# Nanobody edits against a YdhG-like domain-containing protein

The target is a YdhG-like domain-containing protein from Cytophagia.

Target sequence, possibly a single domain of the protein: MEEELFNQVRDTIISKHPEVTEGTMMSSPGIQLKGKNFAFFYKRSLTVRLGRDFEPESEGIHKYELLNPFKTKPPLKDWFVISYEEAEKWPMLAEIALNQMRSSK

Starting nanobody, numbered sequentially rather than by an antibody scheme: EVQLVESGGGLVQAGGSLRLFCAASGFTVSKGTMAWLRQAPGKRREWVADIFRSGFISYADSVKDRFTISRDNAKNTVSLQMNSLKPEDTAIYFCARFNYGALRKPYGPPGGAEYWGQGTQVTVSS

The predicted pose of the binder on its target:
Amino acid sequence: MEEELFNQVRDTIISKHPEVTEGTMMSSPGIQLKGKNFAFFYKRSLTVRLGRDFEPESEGIHKYELLNPFKTKPPLKDWFVISYEEAEKWPMLAEIALNQMRSSK
Amino acid sequence: EVQLVESGGGLVQAGGSLRLFCAASGFTVSKGTMAWLRQAPGKRREWVADIFRSGFISYADSVKDRFTISRDNAKNTVSLQMNSLKPEDTAIYFCARFNYGALRKPYGPPGGAEYWGQGTQVTVSS
Repeated sequence: MEEELFNQVRDTIISKHPEVTEGTMMSSPGIQLKGKNFAFFYKRSLTVRLGRDFEPESEGIHKYELLNPFKTKPPLKDWFVISYEEAEKWPMLAEIALNQMRSSK
Repeated sequence: EVQLVESGGGLVQAGGSLRLFCAASGFTVSKGTMAWLRQAPGKRREWVADIFRSGFISYADSVKDRFTISRDNAKNTVSLQMNSLKPEDTAIYFCARFNYGALRKPYGPPGGAEYWGQGTQVTVSS
């Protein structure tokens, strides 16, 4: 189940990192660092802020798309919608997104 | 038969170092996520470090910059180098194998490891 896995990923990363909390984004369950979302459950997928320099294929990820919250504009370049077909990578991708957020100052 | 065997624990003074080893049999350490967890007396088990299949590594904030996880594919082992040890690092340390995020269902209990070792005691005296 897609949402059950997302919840496991969320609960695990919160248990590992004291400043990580539950949140919401686009009316969906999310994961936050200091009130800023870096992941959320969207389109039955892990949607995660990996940054515009992230290359999914270098991690063997092929079932993904960029997040597009717009009707008539190009997608965001730093948020990735990662299919459940890539589910084994979801925990790692959440940690990468957290690291990116911590490193961006 | 799957086995994980931890070794290298012992008594050490605060500020000292230890290196823990985890020998795996029955599976290949590099083909999944390996982790170190620890349990102090009277406390719940807590995560210490992961090494994912890709080689990506994550640490608990409390041990970051002091501990280093690594794996040796030739020996099929995982190691934890622990430097600048503190009394609060005193715990039984466990090596674990996780199988996160299978397409239809994760392996093992929710949030739990698929396989665990017996643990090795680390005691840090002040």

All structures and binding changes described here are computed predictions, not experimental observations.

1. R53Y, in the binder's CDR2, leaves predicted binding essentially unchanged. The arginine only grazes target E88, whereas the tyrosine hydrogen-bonds to the backbone of target E59 and rests against target K89 and M92. These added contacts bring no clear benefit, for reasons the structure does not show. The starting design remains the running best.

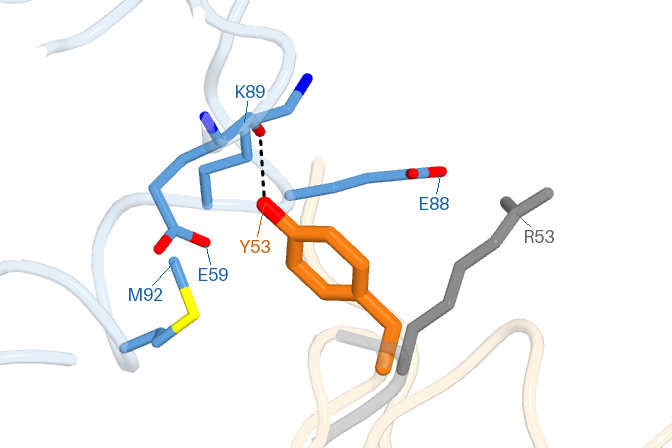
R53Y with target E59, E88, K89 and M92, showing the old side chain in gray, the new one in orange and target residues in blue. Each close-up shows one of several predicted models, with close polar atoms joined by dashes; a bond that most other predictions lack is treated as absent in the text.

2. S58G in CDR2, with G101P and G111R in CDR3, gives a predicted loss and is not kept. In the running best, binder S58 hydrogen-bonds to target E95, binder G101 lightly touches target L5 and A87, and binder G111 has no lasting contact. The mutant cannot be placed on the target with confidence. Losing the serine hydroxyl could be responsible, as could restricting the loop by replacing two flexible glycines.

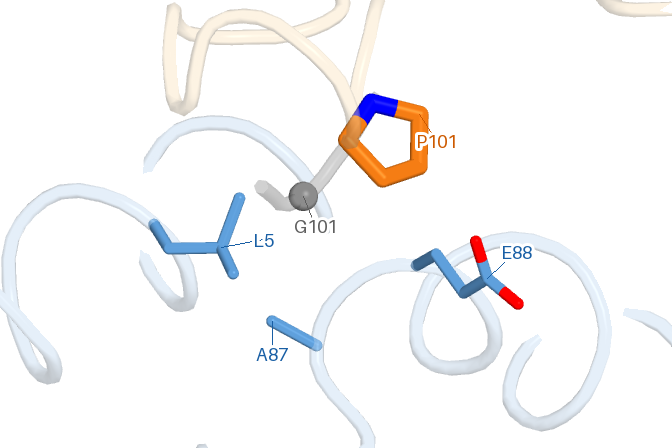
G101P with target L5, A87 and E88.

3. The mutant combining F56K and S58K in CDR2 with Y100A in CDR3 is far inferior by the score and is dropped. Beforehand, binder F56 lies against target M92, E95 and I96, binder S58 bonds to target E95, and binder Y100 covers target P91. No reliable complex emerges afterward. Lysines might seem suited to the acidic E95, but any attraction apparently fails to make up for removing two aromatic rings and a hydroxyl contact.

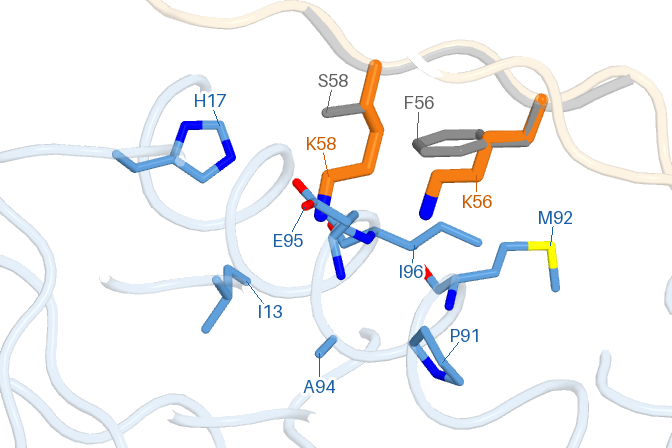
F56K and S58K, overlaid on the earlier pose, with target I13, H17, P91, M92, A94, E95 and I96.

4. D50Y, in CDR2, is strongly disfavored by the calculation, so the aspartate stays. Binder D50 forms a salt bridge with target K16, and with tyrosine in its place the binding mode becomes uncertain. The edit both removes the negative charge that pairs with the lysine and puts a large ring where a short side chain sat. Either effect could explain the loss.

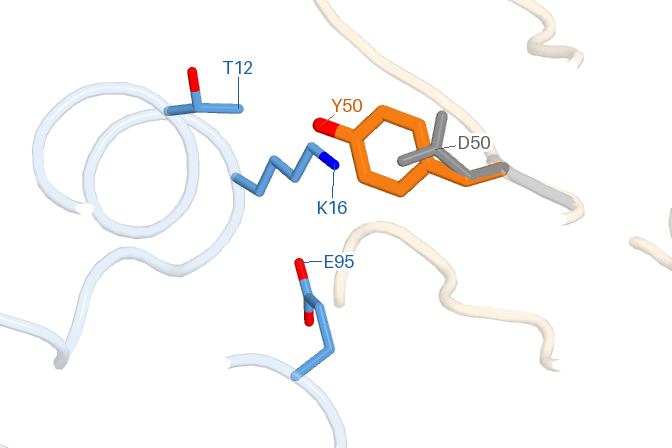
D50Y, overlaid on the earlier pose, with target T12, K16 and E95.

5. With Y59R in CDR2, predicted binding is about the same, and the edit is not adopted. Tyrosine and arginine each make only marginal contact with target H17. The position seems to lie at the edge of the interface, where exchanging a ring for a positive charge matters little.

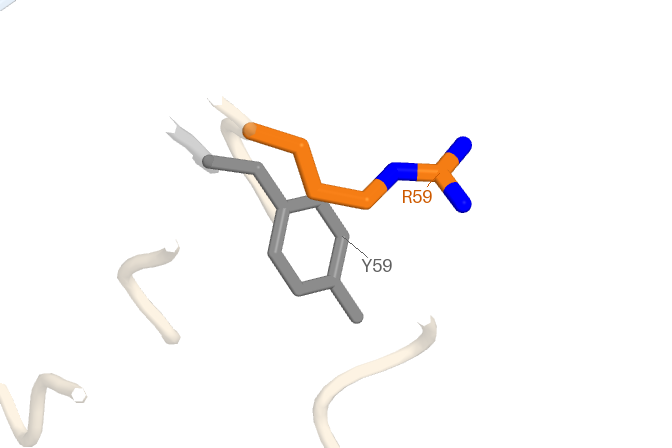
Y59R, with no target residue near enough to be drawn.

6. G101F, in CDR3, outperforms the running best in silico and is carried forward. Glycine, having no side chain, scarcely reaches target L5 and A87, while phenylalanine settles against both and also meets target Y84 and E88. Next to it, binder Y100 gains contact with target T12. The ring probably helps by covering nonpolar surface on the target's helices that glycine leaves open.

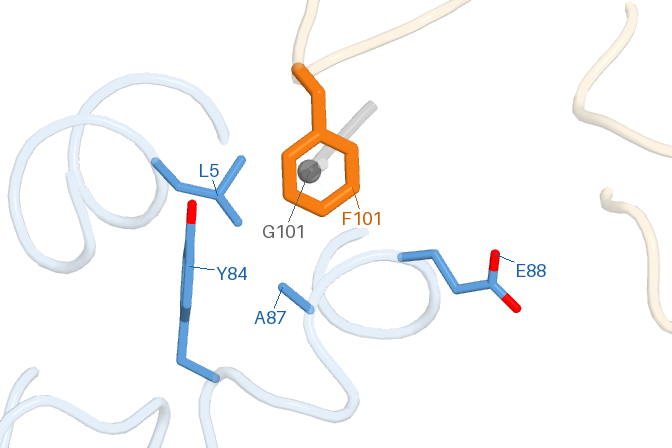
G101F with target L5, Y84, A87 and E88, the old binder overlaid on the new pose.

7. Combining D50I and S58G in CDR2 with G112F in CDR3 produces a large predicted loss, and the running best stands. There, binder D50 pairs with target K16, binder S58 hydrogen-bonds to target E95, and binder G112 skims target Q8. The mutant has no dependable pose. D50 also sits near the like charge of target E95, but any relief from removing that repulsion is evidently outweighed. The missing salt bridge is a plausible cause, in line with D50Y, though the other edits may contribute.

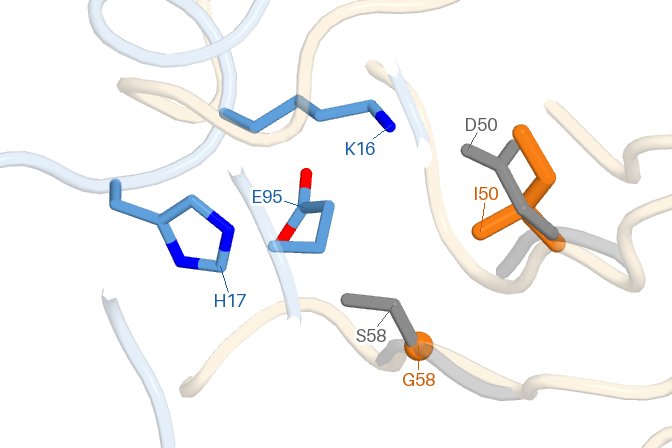
S58G and D50I, overlaid on the earlier pose, with target K16, H17 and E95.

8. F52L in CDR2, together with Y100A and F101R in CDR3, sharply reduces predicted binding and is discarded. In the running best, binder F52 presses on target P91, M92 and E95, binder Y100 on target Q8, T12 and P91, and binder F101 on target L5, Y84, A87 and E88. With these rings replaced by smaller or charged side chains, no convincing complex is found. This suggests that aromatic packing supports much of the interface, without showing which ring matters most.

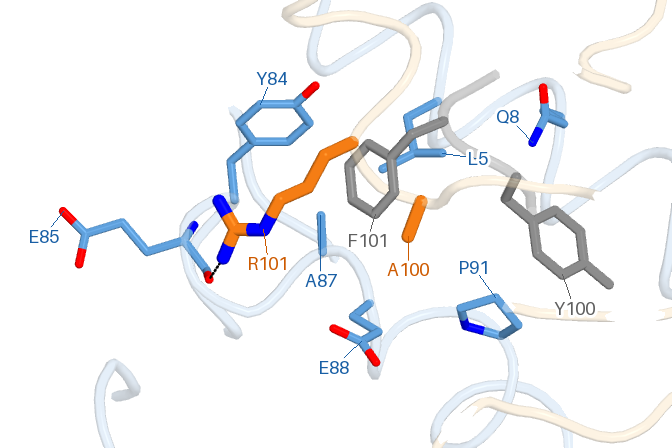
Y100A and F101R with target L5, Q8, Y84, E85, A87, E88 and P91.

9. F56Y, in CDR2, is superior by the score and joins G101F in the running best. Tyrosine lies against target M92, E95 and I96 just as phenylalanine does, while a salt bridge that binder R53 makes with target E88 in the preceding design disappears. The contacts therefore do not explain the gain. A hydroxyl may suit this partly polar surface, but no new hydrogen bond is seen.

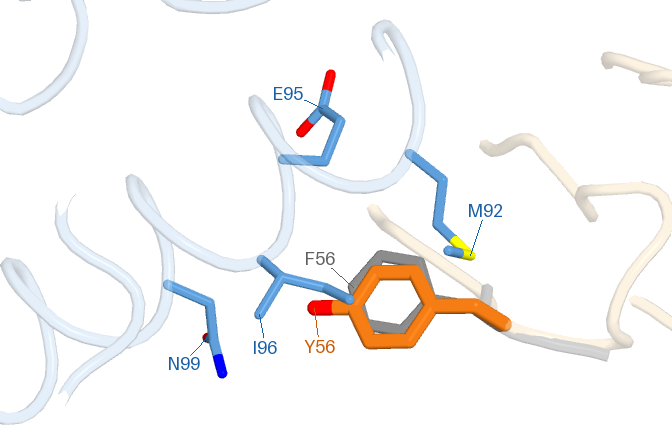
F56Y with target M92, E95, I96 and N99.

10. The CDR3 edits P110N, G112P and A113V together improve predicted binding, and all are carried forward. Binder position 110 only brushes target S15 with either residue, and position 113 makes no persistent contact. At binder position 112, a glycine that hardly reaches target Q8 becomes a proline nestled against target Q8 and T12. Binder L103 also gains contact with target E4, and binder Y107 with target Q8. Proline may add surface while holding the loop in a shape that fits this helix, but the gain can be credited only to the set.

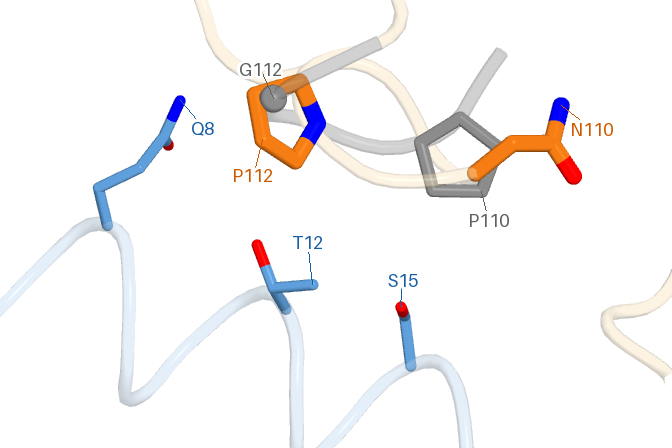
G112P and P110N with target Q8, T12 and S15.

11. Y100F, in CDR3, is about level with the running best by the score, so tyrosine is retained. The tyrosine contacts target V9, T12 and P91, and phenylalanine keeps the last two. The hydroxyl and the contact with V9 thus appear dispensable as long as the ring is present.

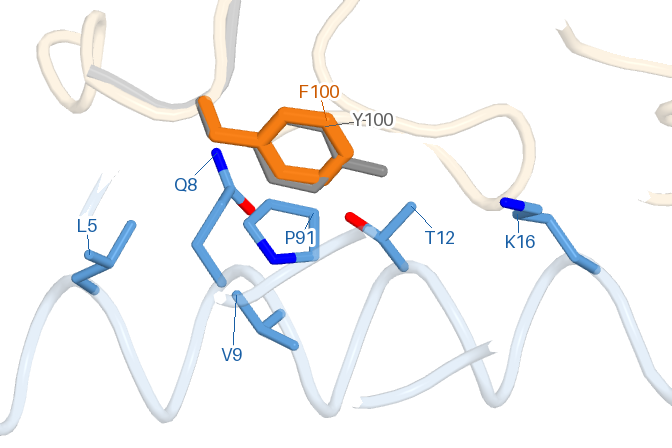
Y100F with target L5, Q8, V9, T12, K16 and P91.

12. S58T, in CDR2, brings no clear predicted gain or loss and is not taken up. Serine hydrogen-bonds to target E95, whereas threonine leans against that residue without the bond. Packing by the slightly larger side chain may compensate, or the bond may be worth little to begin with.

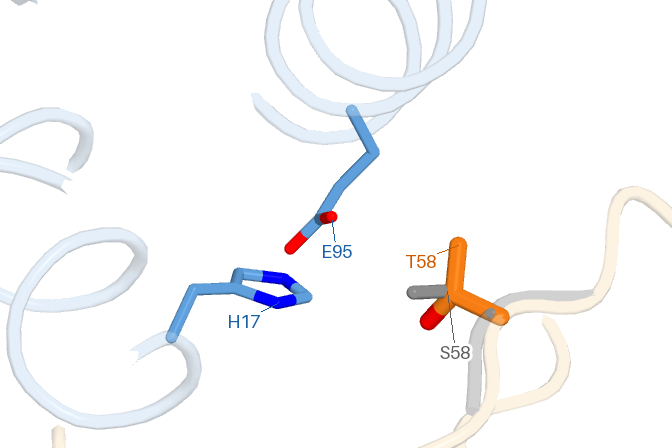
S58T with target H17 and E95.

13. Y100T, in CDR3, underperforms by a wide margin in silico and is rejected. Threonine still touches target P91 but loses the tyrosine's contacts with target V9 and T12, and binder P112 no longer rests on target Q8. The salt bridge between binder R53 and target E88 returns without rescuing the mutant. Taken with Y100F, this implies that the position needs a large ring to span two target helices, and that a hydroxyl on a short side chain is no substitute.

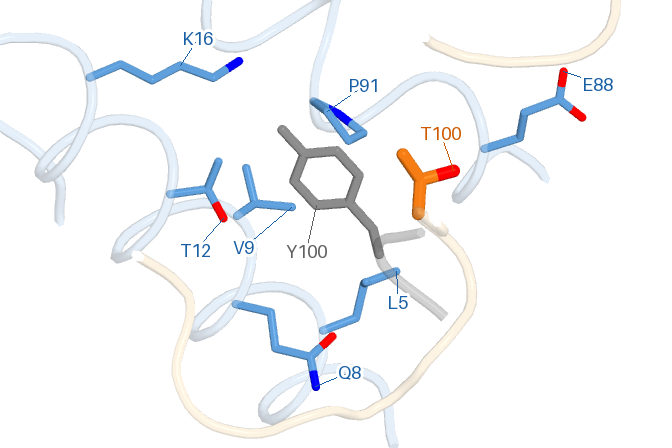
Y100T with target L5, Q8, V9, T12, K16, E88 and P91.

14. G111S, in CDR3, is neither favored nor disfavored by the calculation, and glycine stays. Its faint contacts with target T12 and S15 give way to an equally faint one between the serine and target Q8, while binder Y107 loses its packing against Q8. Neither change seems to carry much weight.

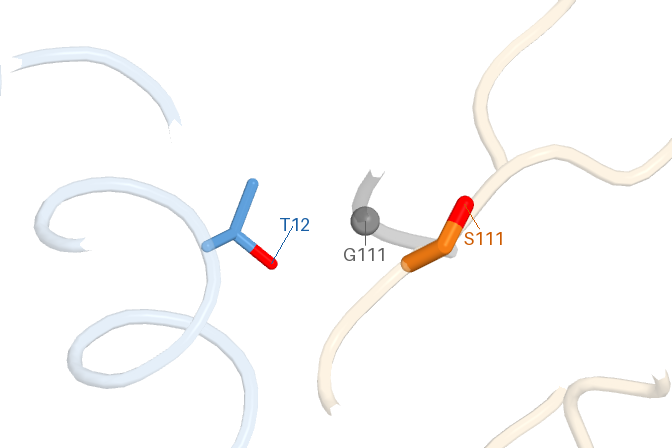
G111S with target T12.

15. When F52I in CDR2 is combined with F101N and P112Q in CDR3, predicted binding is greatly reduced, and none of the edits is kept. They remove the binder ring on target P91, M92 and E95, the ring on target L5, A87 and E88, and the proline on target Q8 and T12. The mutant's placement is too uncertain to assign new contacts. Lost nonpolar packing and a looser CDR3 are likely causes, though their shares cannot be separated.

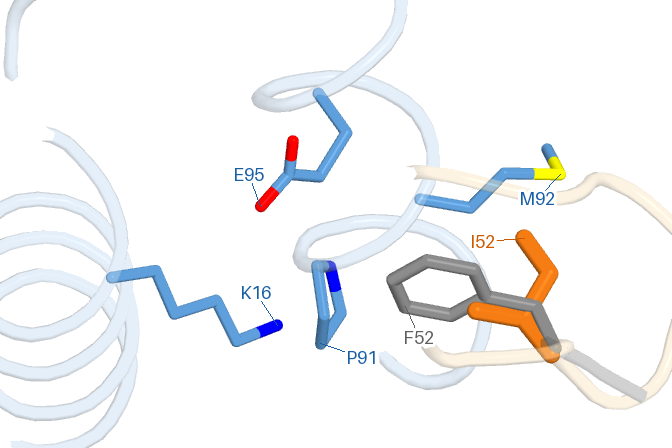
F52I, overlaid on the earlier pose, with target K16, P91, M92 and E95.

16. The CDR2 edits Y56H, S58R and Y59V are heavily disfavored by the calculation, leaving the running best as it is. Before the edits, binder Y56 covers target M92, E95 and I96, binder S58 bonds to target E95, and binder Y59 just reaches target H17. No trustworthy arrangement is obtained for the mutant. Histidine offers a smaller, more polar ring, and arginine may be too long for the serine's place. Mutant 3 also pairs a more polar residue at 56 with a long cation at 58, but neither mutant isolates the cause.

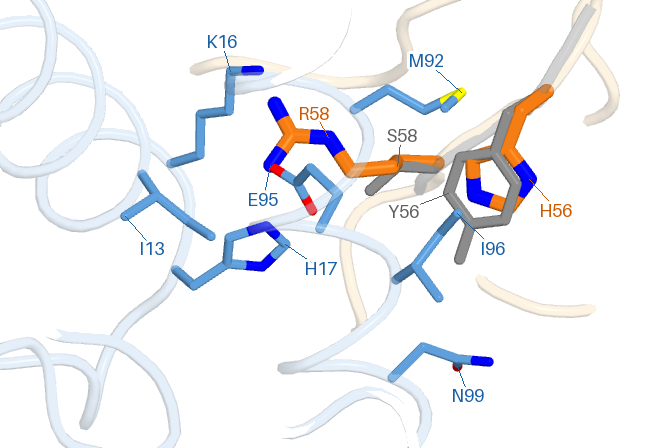
Y56H and S58R, overlaid on the earlier pose, with target I13, K16, H17, M92, E95, I96 and N99.

17. D50W, in CDR2, causes a large predicted loss and is set aside. Tryptophan cannot replace the aspartate's salt bridge with target K16, and the complex is no longer modelled with confidence. Tyrosine, isoleucine and tryptophan are all uncharged and bulkier than aspartate, so the position may depend on charge, small size or both.

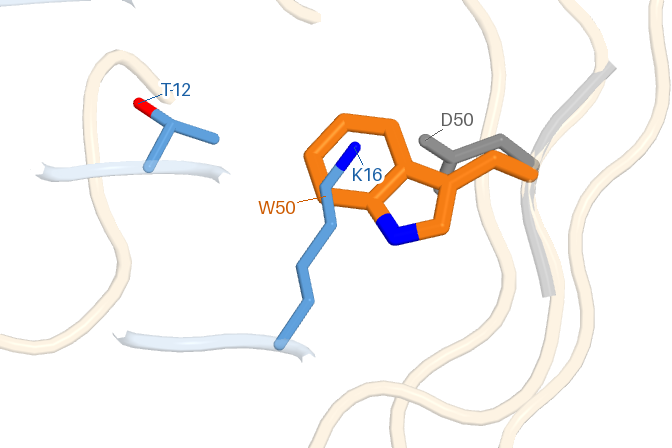
D50W, overlaid on the earlier pose, with target T12 and K16.

The overall best is mutant 10, which carries F56Y, G101F, P110N, G112P and A113V. It is far superior to the starting design by the score, and its interface is predicted with confidence.

Final sequence: EVQLVESGGGLVQAGGSLRLFCAASGFTVSKGTMAWLRQAPGKRREWVADIFRSGYISYADSVKDRFTISRDNAKNTVSLQMNSLKPEDTAIYFCARFNYFALRKPYGPNGPVEYWGQGTQVTVSS

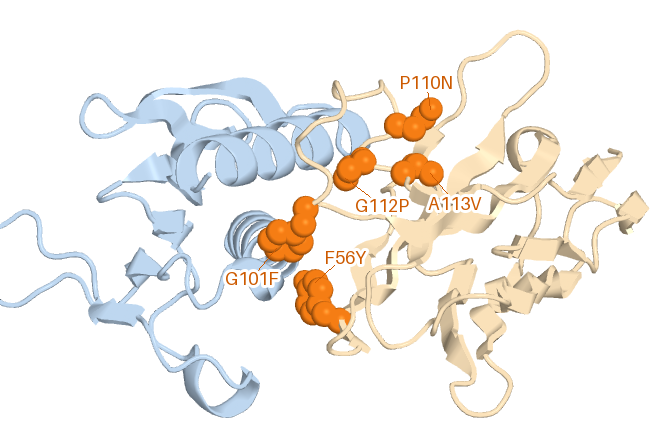
The whole final complex, with the target in pale blue, the binder in pale orange and the side chains that differ from the start as orange spheres.

Against this target, the predictions favor aromatic side chains spread across its helices. Binder F52 and Y56 together cover target P91, M92, E95 and I96, with tyrosine preferred to phenylalanine at 56, although F52 is never edited alone. Binder position 100 calls for a ring, tyrosine or phenylalanine, that reaches both target T12 and P91. At binder position 101, phenylalanine against target L5, A87 and E88 is preferred to glycine. Binder P112, on target Q8 and T12, is favored in the company of N110 and V113.

Among polar contacts, the predictions favor aspartate at binder position 50, opposite target K16, and a small residue, serine or threonine, at binder position 58, beside target E95. Binder W47 lies on target K16 and H17, and binder D61 pairs with target R102, but these framework positions are untested. The single edits at binder positions 53, 59 and 111 make little computed difference. The clearest things to avoid are a bulky neutral residue at 50 and a short side chain at 100. On the evidence of combined edits only, the predictions also disfavor stripping several aromatic rings at once or placing glycine or a long positive side chain at 58.